A binder for this site on a DUF721 domain-containing protein from an unclassified Candidatus Latescibacteria organism faced two kinds of chemistry at once. Helices presented a greasy stretch of leucines and isoleucines, while the neighboring surface carried lysines and arginines, which combine hydrocarbon stems with positive tips. Every structure and binding effect described here came from computation rather than measurement.

The target sequence was: MRESKGHPSSISELLRELISDLGIEKRLAETRVCQIWKEVVGEGLSRETAVVSIKRGRLFVKVRTPSWRNELTFLRSQIISKLNRRVGKKVVREIVFL

The starting nanobody, numbered sequentially along its chain, was: QVQLVESGGGLVQPGGSLRLSCAASGFTISDYVLYWVRQAPGKGPEWLSHMWDDGSNIKYTDSVKGRFTISRDNAKNTLYLQMNSLKPDDTAVYYCVAIDYAGELEPYWGQGTQVTVSS

Here is the predicted structure of the unmutated complex.
Amino acid sequence: MRESKGHPSSISELLRELISDLGIEKRLAETRVCQIWKEVVGEGLSRETAVVSIKRGRLFVKVRTPSWRNELTFLRSQIISKLNRRVGKKVVREIVFL
Amino acid sequence: QVQLVESGGGLVQPGGSLRLSCAASGFTISDYVLYWVRQAPGKGPEWLSHMWDDGSNIKYTDSVKGRFTISRDNAKNTLYLQMNSLKPDDTAVYYCVAIDYAGELEPYWGQGTQVTVSS
């Protein structure tokens, strides 16, 4: 590309950099959430669950048995708080148990 | 028609304060990461601050940290920048920018508002 690197020379160039930075930051934070799921819910619940994806702050988690779904639902807000605290950003807004 | 309109700029003495507003129409800001950027005469544009679409993850560039405060009011569909302890170096055109958190929608920016800090 012909444009200078390191410091944007136009608003359009700055915009492209901001979009790129946001995408990287978002992907890293989402990856981090998936990595720490086991730590937050514990080994037992981790074996009964599988993180599927995150979309627009909604964390989709597949749950194997109904009894664990009920327990996870009661703990939903605590889990969200722990995930966000460990990531250091408010990435997860809601958990959807499938 | 999608539009972002900045307002609240003007002439202010060093040490003074201004509050910039950025009103959105044609879309709702609740789904967007919101930014303030500025461009001083003869200089390249500079990112100042942003906040994620839920109002969290607020960050500032070092030169404005502690002096500027970004906030939003989703009910009024408006982003704000409170600027305190203004310096001549803050003289610039200030723009608000909205970037879709999901990365699926086009970004928007406004026409800018002039802030001049001079004795």

Initially, the nanobody's framework lay against target Ile11, Leu14 and Leu15, while its three binding loops, CDR1, CDR2 and CDR3, reached Leu18, Ile19, Leu22 and the charged residues beyond. Each design was built on and compared with the best so far, called the template. Swaps always refer to the binder.

I99R, in CDR3, was predicted to weaken binding greatly. Ile99 had rested on target Leu18, Ile19 and Leu22, whereas the arginine design found no reliable binding position. A charge was probably too costly to bury among those hydrocarbons.

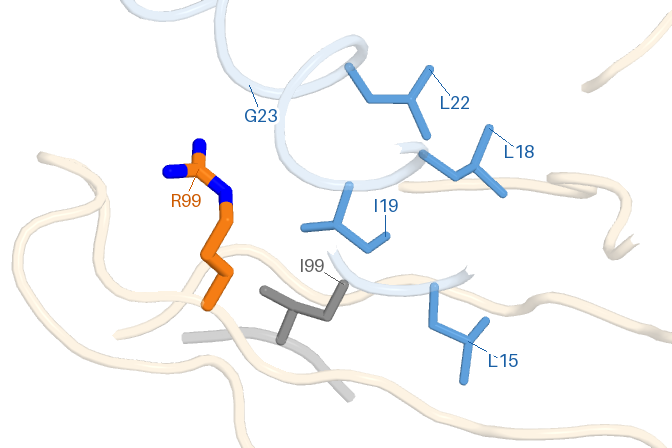
I99R is shown near target Leu18, Ile19 and Leu22, with the old side chain gray, the new one orange and target residues blue. The close-ups each come from a single predicted structure, whose polar contacts are dashed; some don't hold up in repeat predictions, and the text doesn't count them.

The modeled complex suggested that A102I, also in CDR3, tightened binding. Ala102 had touched target Arg56; isoleucine instead lay against Arg93, and its backbone hydrogen-bonded to Lys26. Binder Gly103 also bonded to Lys26 and Leu105 reached target Ile19, although some packing elsewhere was lost. The larger branched side chain may have seated the loop better. This design became the template.

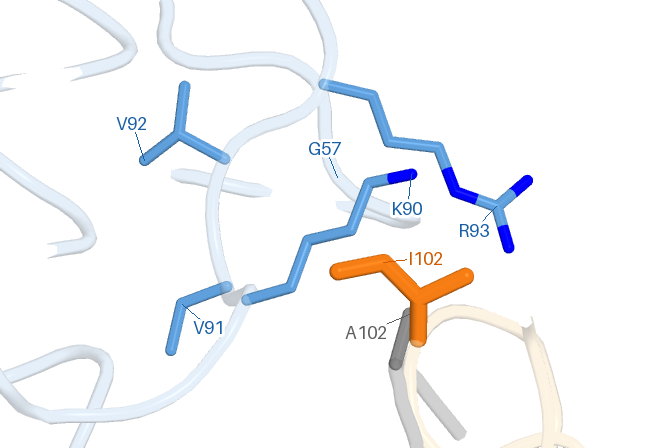
A102I is overlaid on the new pose near target Lys90, Val91 and Arg93.

With D31S, I102M and E104L together, predicted affinity sank below the template's. Asp31 in CDR1 and Glu104 in CDR3 had formed salt bridges with target Lys90 and Arg56, respectively, and neither replacement held a steady contact. Met102 touched Arg56 but gave up the contacts with Lys26 and Arg93. Losing charge pairs plausibly hurt, but no single swap could be blamed.

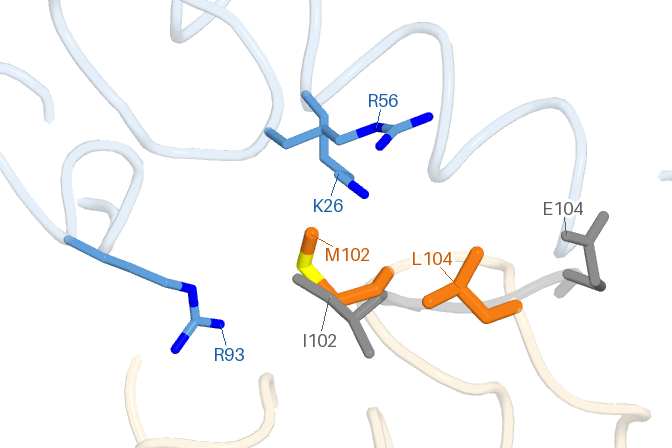
I102M and E104L are overlaid on the new pose near target Lys26, Arg56 and Arg93.

Once D31Y was introduced, the computed interaction weakened. Tyrosine leaned on target Arg93, but the salt bridge to Lys90 disappeared, as did the backbone bonds from binder Ile102 and Gly103 to target Lys26. An aromatic ring apparently could not make up for the acid at this positive edge.

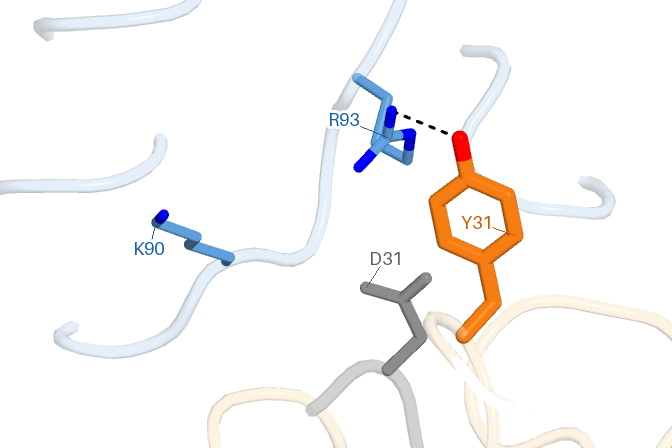
D31Y is shown with target Lys90 and Arg93.

All told, the I99Y design was expected to bind more weakly. Isoleucine had contacted target Leu18 and Leu22; tyrosine met Ile19 and Leu22, and the nanobody shifted, separating binder Tyr35 from Leu22. The ring was probably too bulky for this spot.

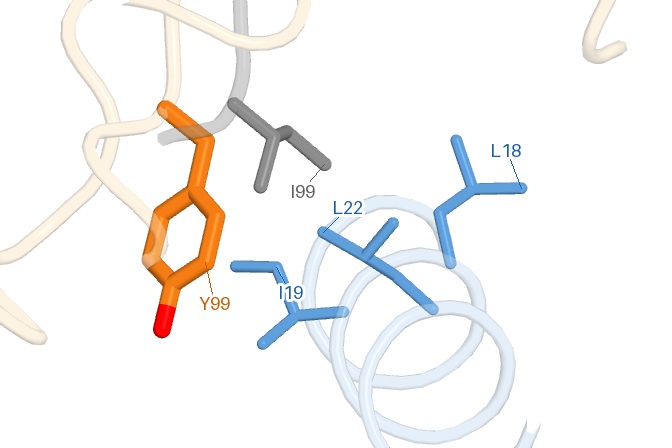
I99Y is shown with target Leu18, Ile19 and Leu22.

I102T weakened predicted binding. Threonine only grazed target Lys26, losing isoleucine's backbone bond there and its contact with Arg93, and the binder moved. Both residues branch close to the backbone, so isoleucine's longer, wholly nonpolar side chain seemed to matter beyond branching alone.

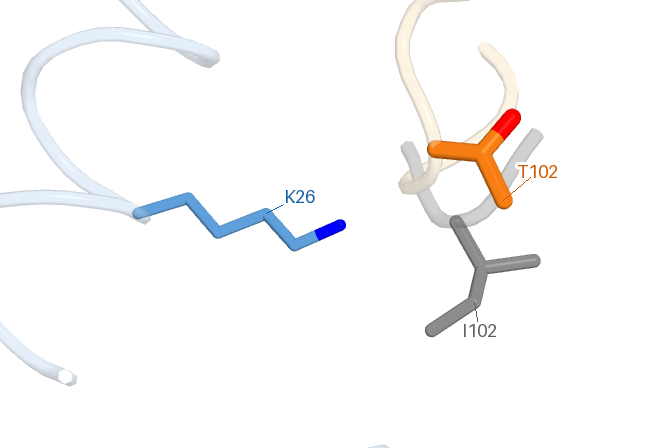
I102T is overlaid on the new pose beside target Lys26.

Modeling suggested that D53Q, in CDR2, tightened binding. Aspartate had simply rested against target Lys90. Glutamine kept that contact and added a hydrogen bond to the lysine's backbone, while the backbone of binder Tyr101 gained one to target Lys26. The longer amide, which can donate hydrogen bonds as well as accept them, probably suited the exposed backbone better. The swap joined the template.

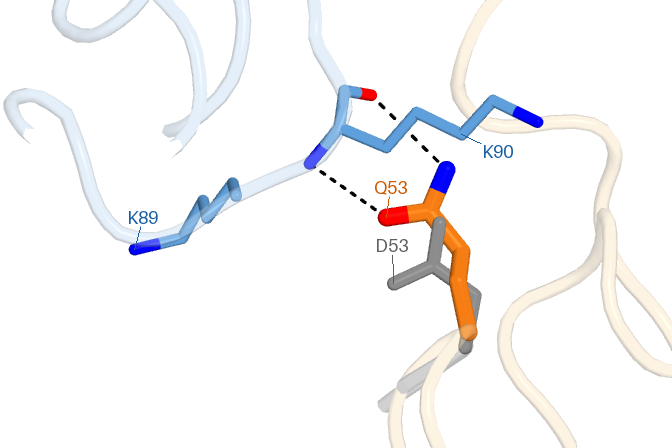
D53Q is shown with target Lys89 and Lys90.

Combining Y35T, W52K and P107K sent predicted affinity far below the template's. In CDR1, Tyr35 had covered target Leu18 and Leu22, but threonine merely brushed Leu15 and Leu18. In CDR2, Lys52 formed a salt bridge with target Glu25 and kept tryptophan's contact with Leu22, but lost Lys89. In CDR3, position 107 moved from target Ile19 to Ser12 and Leu15. The whole binder shifted and Gln53 let go of target Lys90, so the new charge pair apparently could not offset the combined disruption.

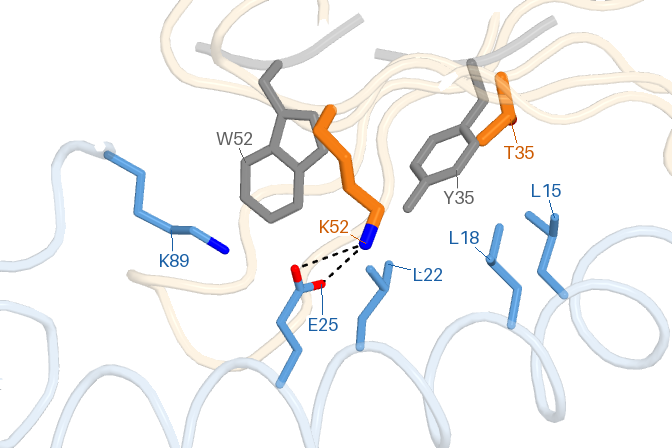
W52K and Y35T are shown with target Leu15, Leu18, Leu22, Glu25 and Lys89.

After I99V was introduced, the modeled interaction persisted essentially unaltered. Valine touched target Leu22 just as isoleucine did in this template, suggesting that a compact hydrocarbon was enough. With no clear gain, Ile99 stayed.

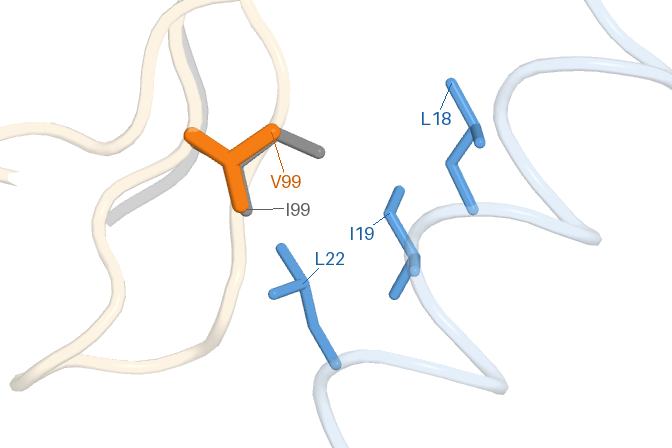
I99V is shown with target Leu18, Ile19 and Leu22.

Overall, the design carrying Y35K, Y101R and G103Q was predicted to bind far more weakly, and no dependable complex emerged. Tyr35 had covered target Leu18 and Leu22, Tyr101 in CDR3 had lain among Leu22, Lys26 and Lys89, and Gly103 had bonded to Lys26 through its backbone. Positive charges beside leucines and lysines, or a side chain replacing the flexible glycine, could each have been responsible.

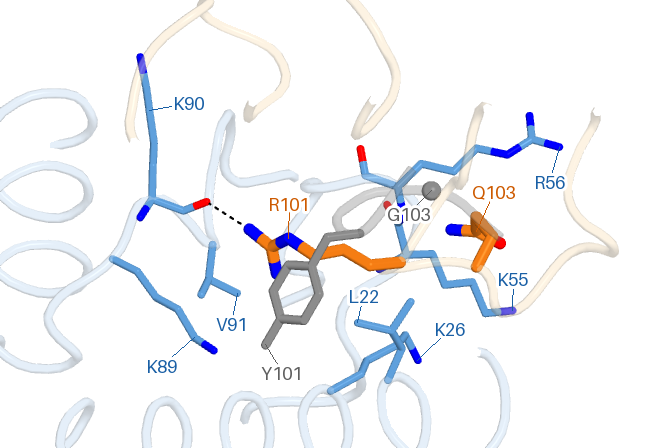
Y101R and G103Q are shown near target Leu22, Lys26, Arg56 and Lys89.

Y101F strengthened binding in the model. Phenylalanine preserved tyrosine's contacts with target Leu22, Lys26 and Lys89, including the backbone bond to Lys26, and also touched Glu25. Nearby, binder Ile102 formed a backbone-to-backbone hydrogen bond with target Gly57, and binder Leu105 reached Lys26. Removing the hydroxyl may have let the ring settle among the hydrocarbon stems of the charged residues. Phe101 was carried forward.

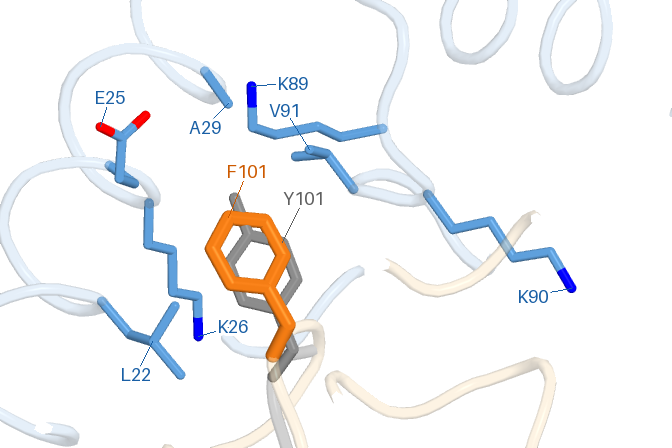
Y101F is shown among target Leu22, Glu25, Lys26 and Lys89.

The modeled complex indicated that I29L, N57T and E104D together tightened binding. Binder positions 29 in CDR1 and 57 in CDR2 had no steady contact before or after, and Asp104 retained glutamate's packing and salt bridge with target Arg56. Some framework contacts were even lost, so the contacts did not explain the gain. All three swaps entered the template, with none individually credited.

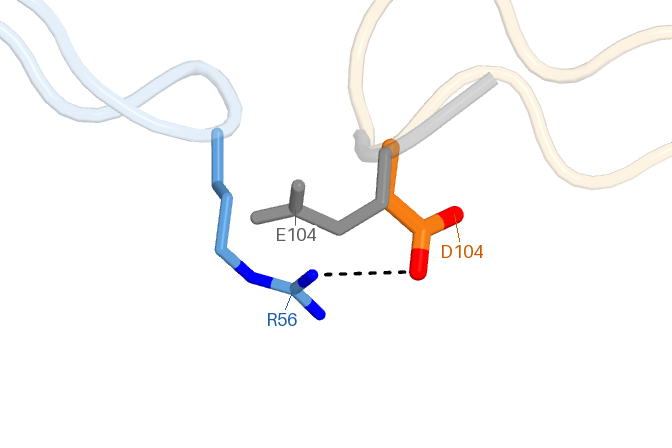
E104D is shown with target Arg56.

The Q53W design's expected affinity fell far below the template's. Tryptophan still touched target Lys90 but lost glutamine's hydrogen bond to its backbone. CDR3 suffered too, with Ile102 losing its bond to target Gly57 and Leu105 leaving Lys26. The large ring may have disturbed the neighboring loop as well as removing a polar anchor.

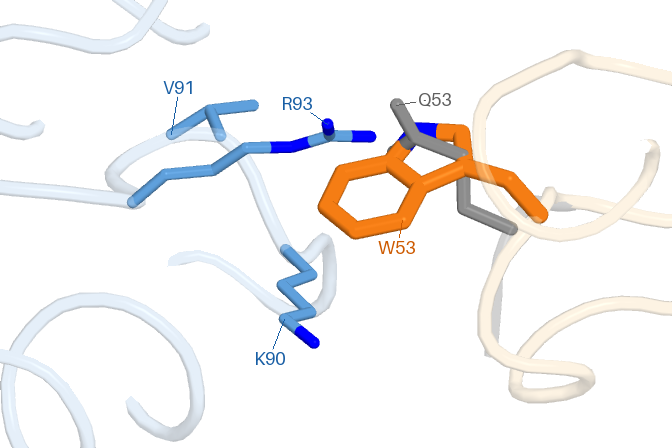
Q53W is overlaid on the new pose near target Lys90, Val91 and Arg93.

With F101N in place, the predicted interaction weakened sharply. Of phenylalanine's partners, asparagine kept only target Leu22, losing Glu25, Lys26 and Lys89. Binder Trp52 also left Lys89, and Gln53 lost its backbone partner at Lys90. A small polar group probably could not fill the space where the ring had supported these neighboring contacts.

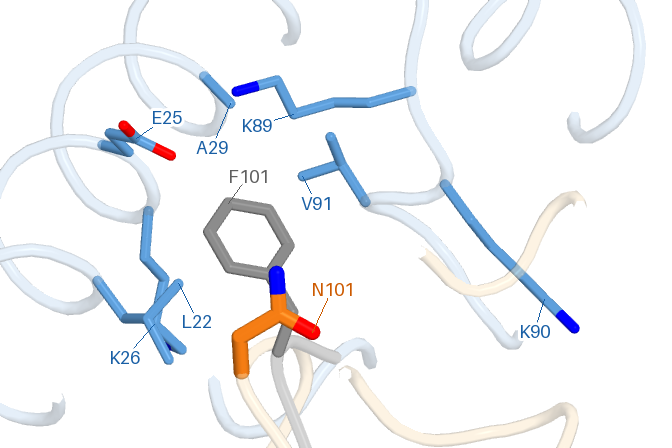
F101N is shown among target Leu22, Glu25, Lys26 and Lys89.

On balance, the S30I design was computed to bind about as well as the template. Ser30 in CDR1 had only skimmed target Lys90, and isoleucine made no lasting contact, though binder Ile102 picked up target Val91. Extra hydrocarbon seemed to offer little at this fringe, and serine stayed.

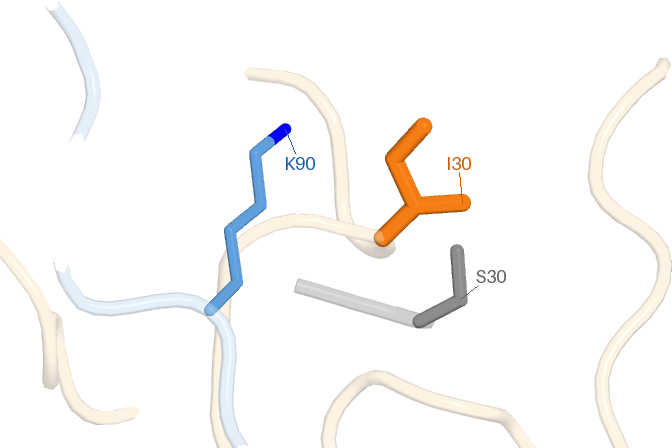
S30I is shown near target Lys90.

Y35S was predicted to weaken binding. Serine held no steady contact where tyrosine had spanned target Leu18 and Leu22. Binder Ile99 reached Leu18, but apparently could not replace the ring's broad cover. Unlike the earlier combinations, this swap isolated the value of Tyr35.

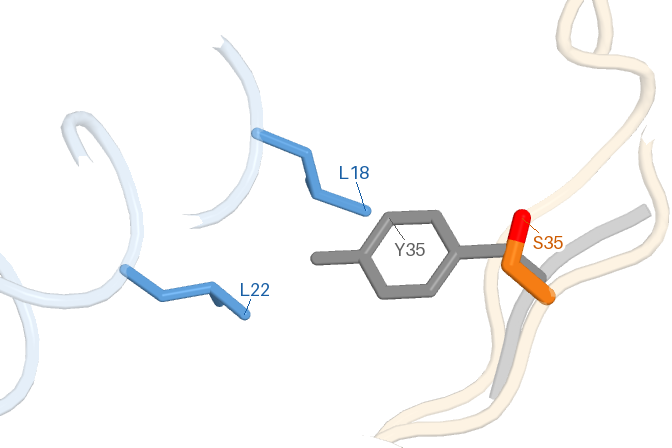
Y35S is shown with target Leu18 and Leu22.

Modeling suggested that Q53D, I99T and F101D together loosened binding greatly, leaving no trustworthy binding position. The swaps removed the amide bonded to target Lys90, put a hydroxyl beside Leu22, and replaced the ring between Leu22 and the lysines with an acid. Their effects could not be separated, but adding negative charge near a positive surface was evidently not sufficient.

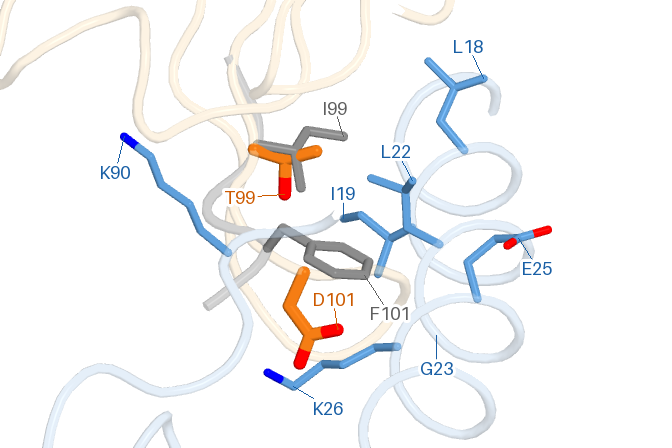
F101D and I99T are overlaid on the template's pose near target Leu22, Glu25, Lys26 and Lys90.

The best design carried I29L, D53Q, N57T, Y101F, A102I and E104D. It was predicted to bind far better than the starting nanobody, with a confidently modeled interface.

Its sequence was: QVQLVESGGGLVQPGGSLRLSCAASGFTLSDYVLYWVRQAPGKGPEWLSHMWQDGSTIKYTDSVKGRFTISRDNAKNTLYLQMNSLKPDDTAVYYCVAIDFIGDLEPYWGQGTQVTVSS

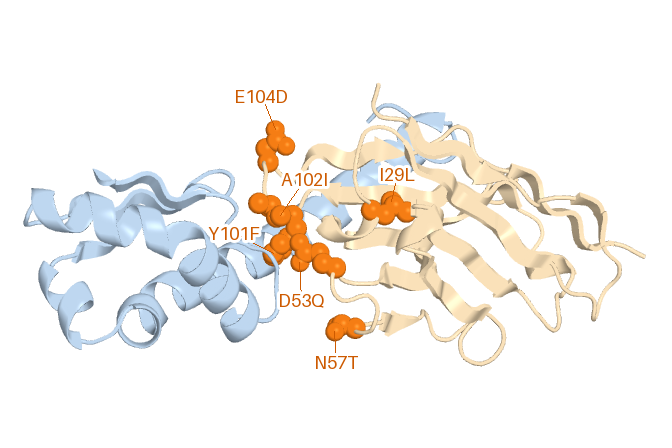
The whole final complex is shown with the target pale blue, the binder pale orange and side chains differing from the start as orange spheres.

The predictions favored nonpolar cover over the target's helical surface. Binder framework residues Val37, Pro45, Tyr95 and Trp109 sat over target Ile11, Leu14 and Leu15, though they were never varied. Over target Leu18 and Leu22, the preferred arrangement was tyrosine at binder position 35 and a compact isoleucine or valine at 99, with Trp52 alongside. Position 101 did best with phenylalanine between target Leu22, Lys26 and Lys89, and 102 with isoleucine, in a CDR3 stretch whose backbone bonded to target Lys26 and Gly57.

At the charged rim, the predictions favored specific partners: glutamine at binder position 53 for the backbone of target Lys90, and aspartate at 31 for its positive tip. The best design also paired binder Asp100 and Asp104 with target Arg93 and Arg56. The changes to avoid were a positive charge or large ring at 99, a bulky ring at 31 or 53, and small polar replacements at 35, 101 or 102.